# Substitutions in a minibinder against a Streptosporangium carrier domain

The target was a carrier domain-containing protein from Streptosporangium.

Target sequence: MTEPLAIGIAGMISTACEGRLTPEEILGSDISLSALGVTSLAVLRLIDAVEERFDVLLDLGGSAAYLDSFPLLVGHVDATLASRVVVVEIARSR

Starting binder sequence: NSISAEEIKERVKKAKSLKDFQEIFMLVFRKFEELKDKVKSDPEARMQLEILKGAAQRAVEKAQGYSPRLTGKLERLLSLIEKALN

Co-folded model of the target and the binder:
Amino acid sequence: MTEPLAIGIAGMISTACEGRLTPEEILGSDISLSALGVTSLAVLRLIDAVEERFDVLLDLGGSAAYLDSFPLLVGHVDATLASRVVVVEIARSR
Amino acid sequence: NSISAEEIKERVKKAKSLKDFQEIFMLVFRKFEELKDKVKSDPEARMQLEILKGAAQRAVEKAQGYSPRLTGKLERLLSLIEKALN
């Protein structure tokens, strides 16, 4: 889960912000999403979009720092996808 | 300054729209983030989290008329709050 995942998530952030930030601005930025102007409502839209697109549940119980950092969000989604694959294999083994 | 759990409870009582419950979800989420690591050492934080639990319970009940997806997210938060209080 590499550059295609990052590009996809940048697009989802752009859509959650109603296009106010382009995917290119997000991909090229070193500052936090809140510093870029991502609102609380946009964060909720982002959570919805990520969970629906990737069929995962984001961690709402641990640190929320990843919701404010593009590279941390990409890493969190990547790790969550890896965990989902392992769970499916275990379920099939009975 | 952050909103109190008591004010979140009042917002749940007054909520009448999908937008109200979307805002409530984020308020509960951020308040839980603020409180969760203080519960074991700060009685005031524990009391605030108990109030937040009640607000989340009410929000789950009321949000059912607006959005199954948002209700599901509120239920996830409620479960996490309950776990933190145990």
């Amino acid at each position: 889960m590499t550059e295609p995942l990052a590009i996809g998530i940048a697009g989802m952030i752009s859509t959650a912000c109603e296009g106010r930030l382009t995917p290119e601005e997000i991909l090229g930025s070193d500052i936090s999403l809140s510093a870029l102007g991502v609102t609380s409502l946009a964060v909720l839209r982002l959570i919805d979009a990520v969970e629906e697109r990737f069929d995962v549940l984001l961690d709402l119980g641990g640190s929320a720092a990843y919701l404010d950092s593009f590279p941390l969000l990409v890493g969190h989604v990547d790790a969550t996808l890896a965990s989902r694959v392992v769970v499916v294999e275990i379920a099939r083994s009975r | 300054n952050s909103i109190s759990a008591e004010e979140i409870k009042e917002r749940v009582k007054k909520a009448k729209s999908l937008k109200d419950f979307q805002e409530i979800f984020m308020l509960v989420f951020r308040k839980f983030e603020e409180l969760k690591d203080k519960v074991k050492s700060d009685p005031e934080a524990r009391m605030q989290l108990e109030i937040l639990k009640g607000a989340a319970q009410r929000a789950v009940e009321k949000a059912q008329g607006y959005s199954p997806r948002l209700t599901g997210k509120l239920e996830r938060l409620l479960s996490l709050i309950e776990k933190a209080l145990n």

All structures and binding outcomes here were predicted by computation, and none was measured experimentally.

## 1. K9E/R69K

The double mutant K9E/R69K ranked higher than the starting design and became the baseline. In binder helix 4, Arg69 had formed a salt bridge with target Glu52, whereas Lys69 only grazed target Asp48 and Glu52. Position 9, in helix 1, had no persistent target contact before or after. The contacts did not explain the gain, and neither substitution was tested alone.

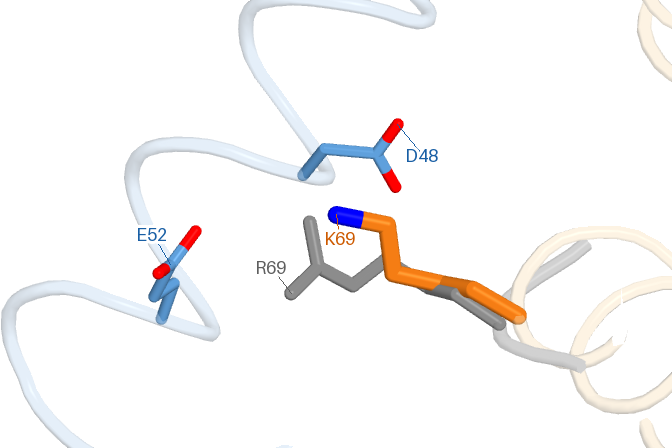
R69K beside target Asp48 and Glu52, with the old side chain in gray, the new one in orange and target residues in blue. Here and below, any dashes link polar atoms that lie close in one sampled model; some don't hold up in repeat predictions, and the text doesn't count them.

## 2. E33W

E33W was predicted to weaken binding greatly and was dropped. Glu33, in binder helix 2, had rested against Ala64 in a target loop. With tryptophan there, the binder could not be placed reliably, perhaps because the indole was too bulky to fit beside that loop.

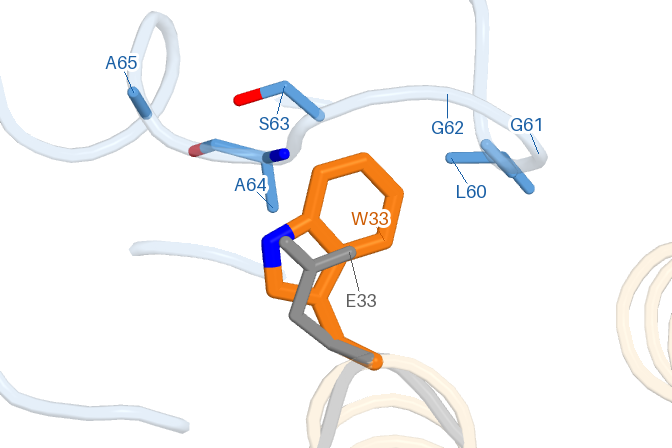
E33W overlaid on the earlier design's pose, with target Leu60 through Ala65.

## 3. E33M

E33M ranked far below the baseline. It replaced the carboxylate next to target Ala64 with a flexible, nonpolar side chain, and no dependable binding pose emerged. Since methionine is much slimmer than tryptophan, this suggested that polarity mattered here, beyond any limit on size.

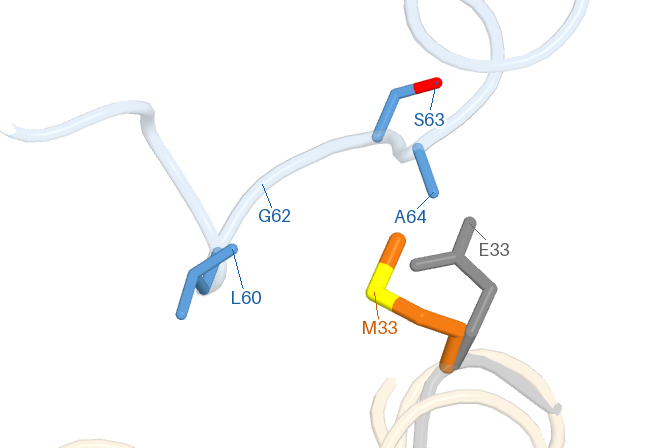
E33M overlaid on the earlier design's pose, near target Leu60, Gly62, Ser63 and Ala64.

## 4. R30M

With R30M, predicted affinity decreased sharply, so arginine stayed. Arg30, in binder helix 2, had made only glancing contact with target Val43 and Ala64, yet the mutant's placement was uncertain. Such light contacts did not account for the loss, though the positive charge may have helped against this acidic target.

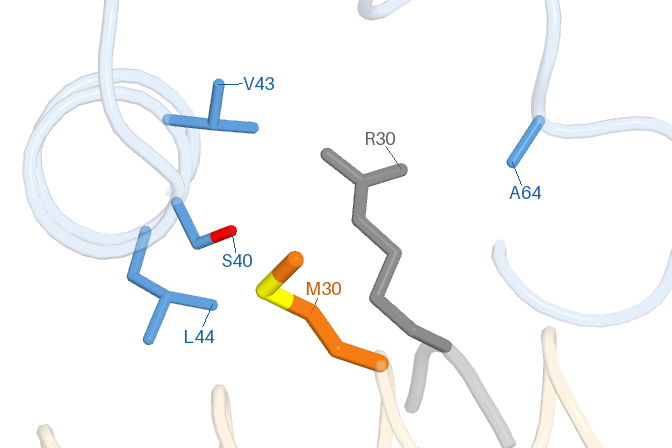
R30M with target Ser40, Val43, Leu44 and Ala64.

## 5. E33Q

E33Q was predicted to strengthen binding and joined K9E/R69K in the baseline. Gln33 kept the contact with target Ala64 and added hydrogen bonds to the backbone of target Leu60, Gly62 and Ala64. An amide can donate hydrogen bonds to backbone carbonyls, which a charged carboxylate cannot, and this probably suited the loop.

Nearby, binder Arg30 gained a hydrogen bond to target Ser40, and binder Phe32 settled against target Gly61. In exchange, binder Lys36 lost its hydrogen bond to target Gly62, and binder Arg76 its contact with target Leu60.

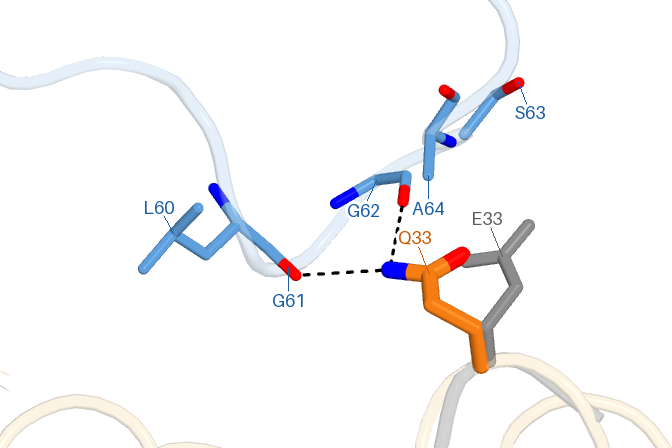
E33Q beside target Leu60 through Ala64.

## 6. F29P/L80V

F29P/L80V was far inferior to the new baseline by the score. Phe29, in binder helix 2, had nestled among target Leu60, Ala64 and Leu67, but proline only brushed Leu60. Leu80, in helix 4, had covered target Leu60 and Gly61, but valine scarcely reached Gly61. The hydrogen bonds from binder Arg30 to target Ser40 and from binder Gln33 to target Leu60 also disappeared. Both substitutions removed hydrophobic surface, and proline may have distorted the helix, but their effects could not be separated.

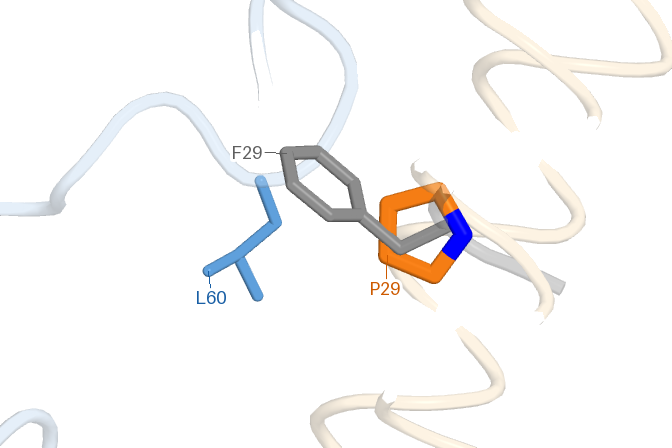
F29P near target Leu60, with the old binder overlaid on the new pose.

## 7. F32A

F32A caused a large decrease in predicted affinity and was not kept. The ring of Phe32, in binder helix 2, had lain against target Gly61, whereas alanine made no lasting contact. Glycine leaves its backbone exposed, and a broad aromatic face was probably a good cover for it.

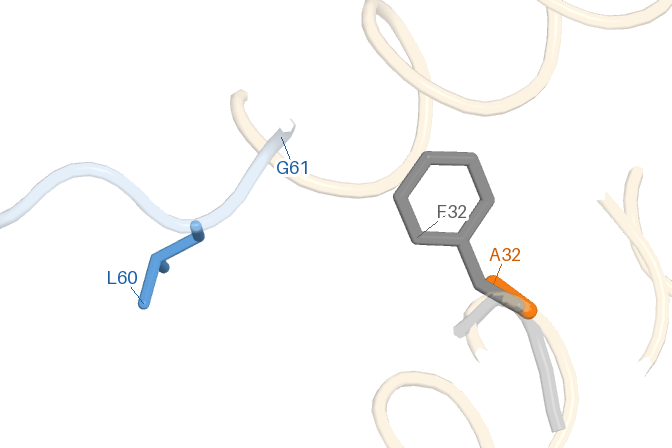
F32A with target Leu60 and Gly61.

## 8. K36S

K36S ranked lower than the baseline. Lys36, in binder helix 2, had only skimmed target Gly61, Gly62 and Ser63, and the shorter serine no longer engaged them. Binder Arg76 regained contact with target Leu60, but binder Arg30 lost its hydrogen bond to target Ser40, so part of the cost may have been indirect.

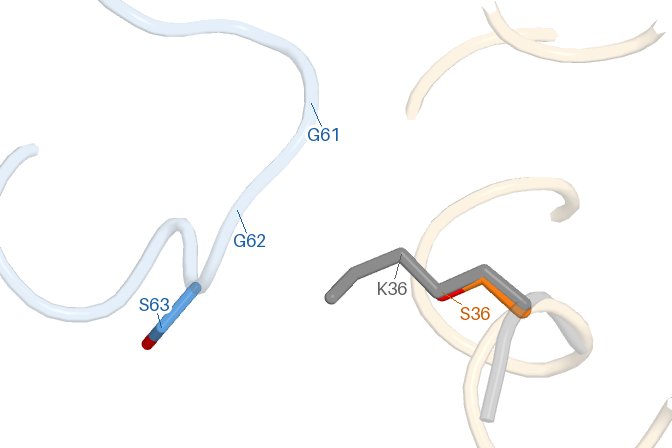
K36S beside target Gly61, Gly62 and Ser63.

## 9. F29K

F29K was predicted to weaken binding severely and was discarded. No reliable complex was obtained, so the new contacts were unknown. Putting a charge where the binder's ring had met target Leu60, Ala64 and Leu67 probably cost both hydrophobic packing and desolvation energy.

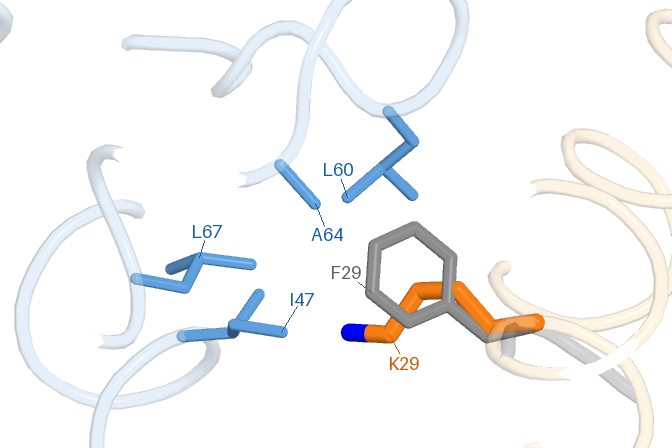
F29K overlaid on the earlier design's pose, with target Ile47, Leu60, Ala64 and Leu67.

## 10. L70V

The L70V mutant ranked much lower than the baseline. Leu70, in binder helix 4, had lightly touched target Leu44, and valine lost that contact. Binder Gln22 also parted from target Leu41, and binder Gln33 lost its hydrogen bond to target Ala64. The penalty was large for so marginal a contact, hinting that the shorter, β-branched valine disturbed the binder's own helical packing.

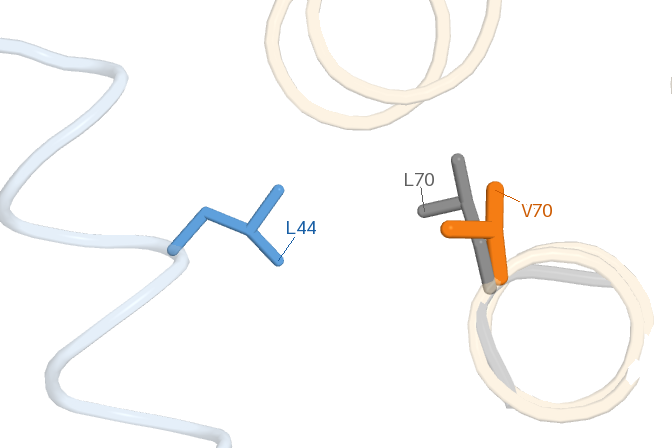
L70V near target Leu44.

## 11. R30Y/Q33S

R30Y/Q33S was inferior by the score, and neither substitution was retained. Tyr30 leaned on target Ala64 in place of arginine's hydrogen bond to target Ser40. Ser33 still bonded to the backbone of target Ala64, but no longer to Leu60 or Gly62. Serine seemed suitably polar but too short to span the loop, although its share of the loss was not isolated.

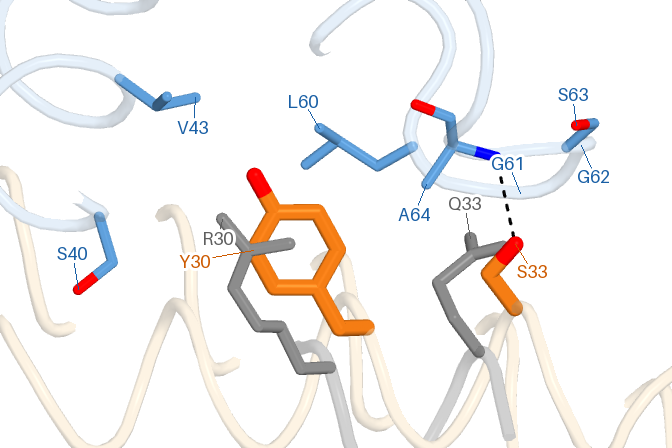
R30Y/Q33S with target Ser40, Val43 and Leu60 through Ala64.

## 12. F29M/K69E

Predicted affinity decreased steeply with F29M/K69E, leaving the baseline unchanged. The mutant had no trustworthy pose. Methionine may have filled the patch at target Leu60, Ala64 and Leu67 less well than phenylalanine, while binder Glu69 may have been repelled by target Asp48 and Glu52. Either effect could have dominated.

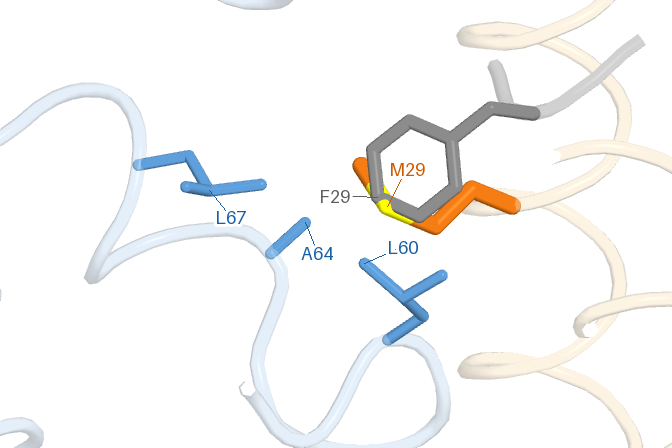
F29M with target Leu60, Ala64 and Leu67.

## 13. F25L

F25L ranked far lower and was set aside. Phe25, in binder helix 2, had pressed against target Leu44, and with leucine the binding mode became uncertain. Hydrophobicity alone was apparently insufficient, and the ring's size or flat shape may have been needed.

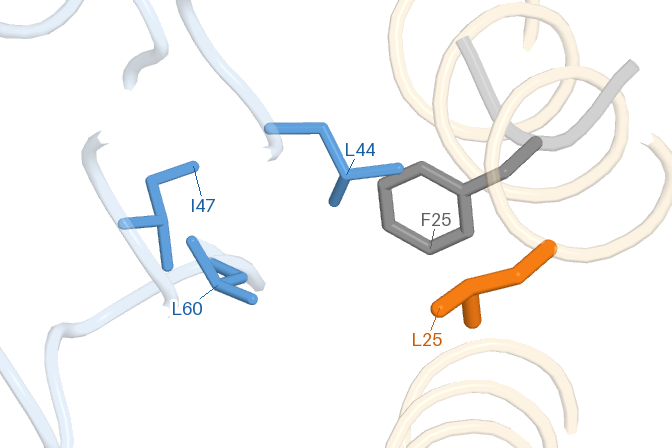
F25L near target Leu44, Ile47 and Leu60.

## 14. R76Y

By the score, R76Y was greatly inferior to the baseline. Arg76, in binder helix 4, had combined a salt bridge to target Glu51, packing against Leu57 and a hydrogen bond to the Leu58 backbone. Tyrosine instead lay against target Leu60 and bonded to its backbone. Binder Lys73 took up a salt bridge with target Glu51 but left Leu44, and binder Phe32 and Gln33 lost contacts with the target loop. Arginine's reach and charge together seemed hard to replace.

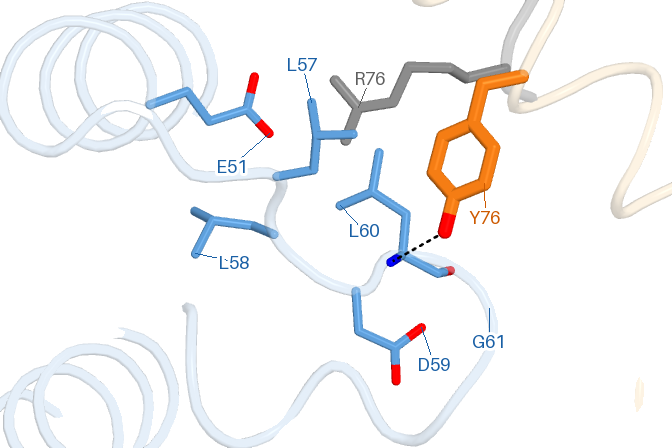
R76Y with target Glu51 and Leu57 through Gly61.

## 15. M26L

M26L was predicted to weaken binding substantially, so methionine remained. Met26, in binder helix 2, had stretched across Ser40, Val43 and Leu44 on a target helix, while leucine met only Ser40. Binder Gln33 also lost its hydrogen bond to target Ala64. The unbranched methionine probably followed this surface more closely.

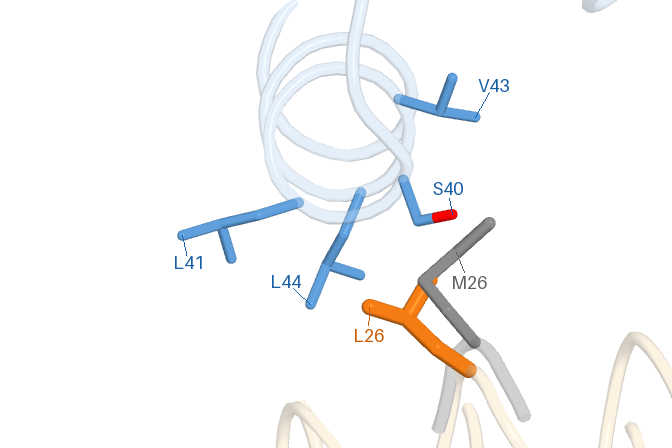
M26L beside target Ser40, Leu41, Val43 and Leu44.

## 16. M26H/R30N

M26H/R30N ranked far lower than the baseline. His26 retained contact with target Ser40 and Leu44 but missed Val43, and Asn30 gave up arginine's hydrogen bond to Ser40. The bond from binder Gln33 to target Ala64 was again absent. Reduced reach at either position could have contributed.

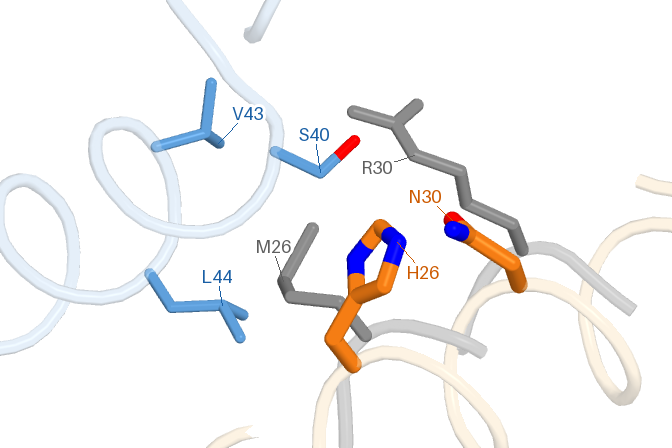
M26H/R30N with target Ser40, Val43 and Leu44.

## Final design and what the predictions favored

The best design carried K9E/E33Q/R69K. It ranked far higher than the starting binder, and its interface was predicted with confidence.

Final binder sequence: NSISAEEIEERVKKAKSLKDFQEIFMLVFRKFQELKDKVKSDPEARMQLEILKGAAQRAVEKAQGYSPKLTGKLERLLSLIEKALN

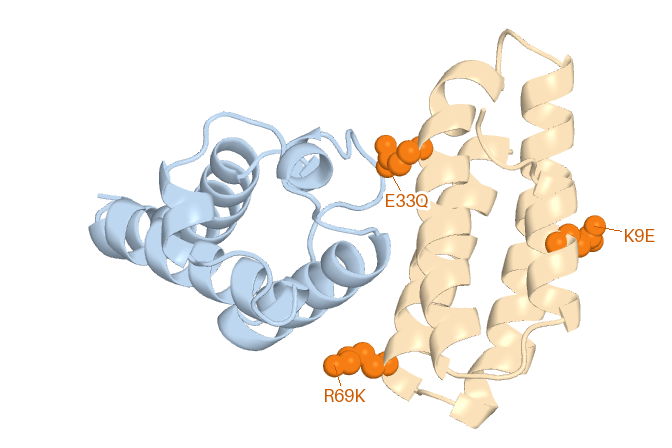
The final complex, with the target in pale blue, the binder in pale orange and side chains that differ from the start as orange spheres.

The predictions favored a hydrophobic center on binder helix 2: Phe25 against target Leu44, flexible Met26 across target Ser40, Val43 and Leu44, and Phe29 among target Leu60, Ala64 and Leu67. Binder Gln22 and Leu80 added packing on either side. At the target's glycine-rich loop, they favored an aromatic ring at binder position 32 and a neutral amide at 33 that could hydrogen-bond to the backbone.

Around this center, the preferred design used long, basic side chains: binder Arg76 at target Glu51, Lys73 at target Asp48, Arg30 at target Ser40 and Lys36 beside the loop. The predictions argued against large hydrophobic residues at position 33, lysine at 29, leucine at 26 and smaller replacements for the aromatic rings. They also disfavored shortening binder Lys36 or Leu70, however slight their contact with the target appeared.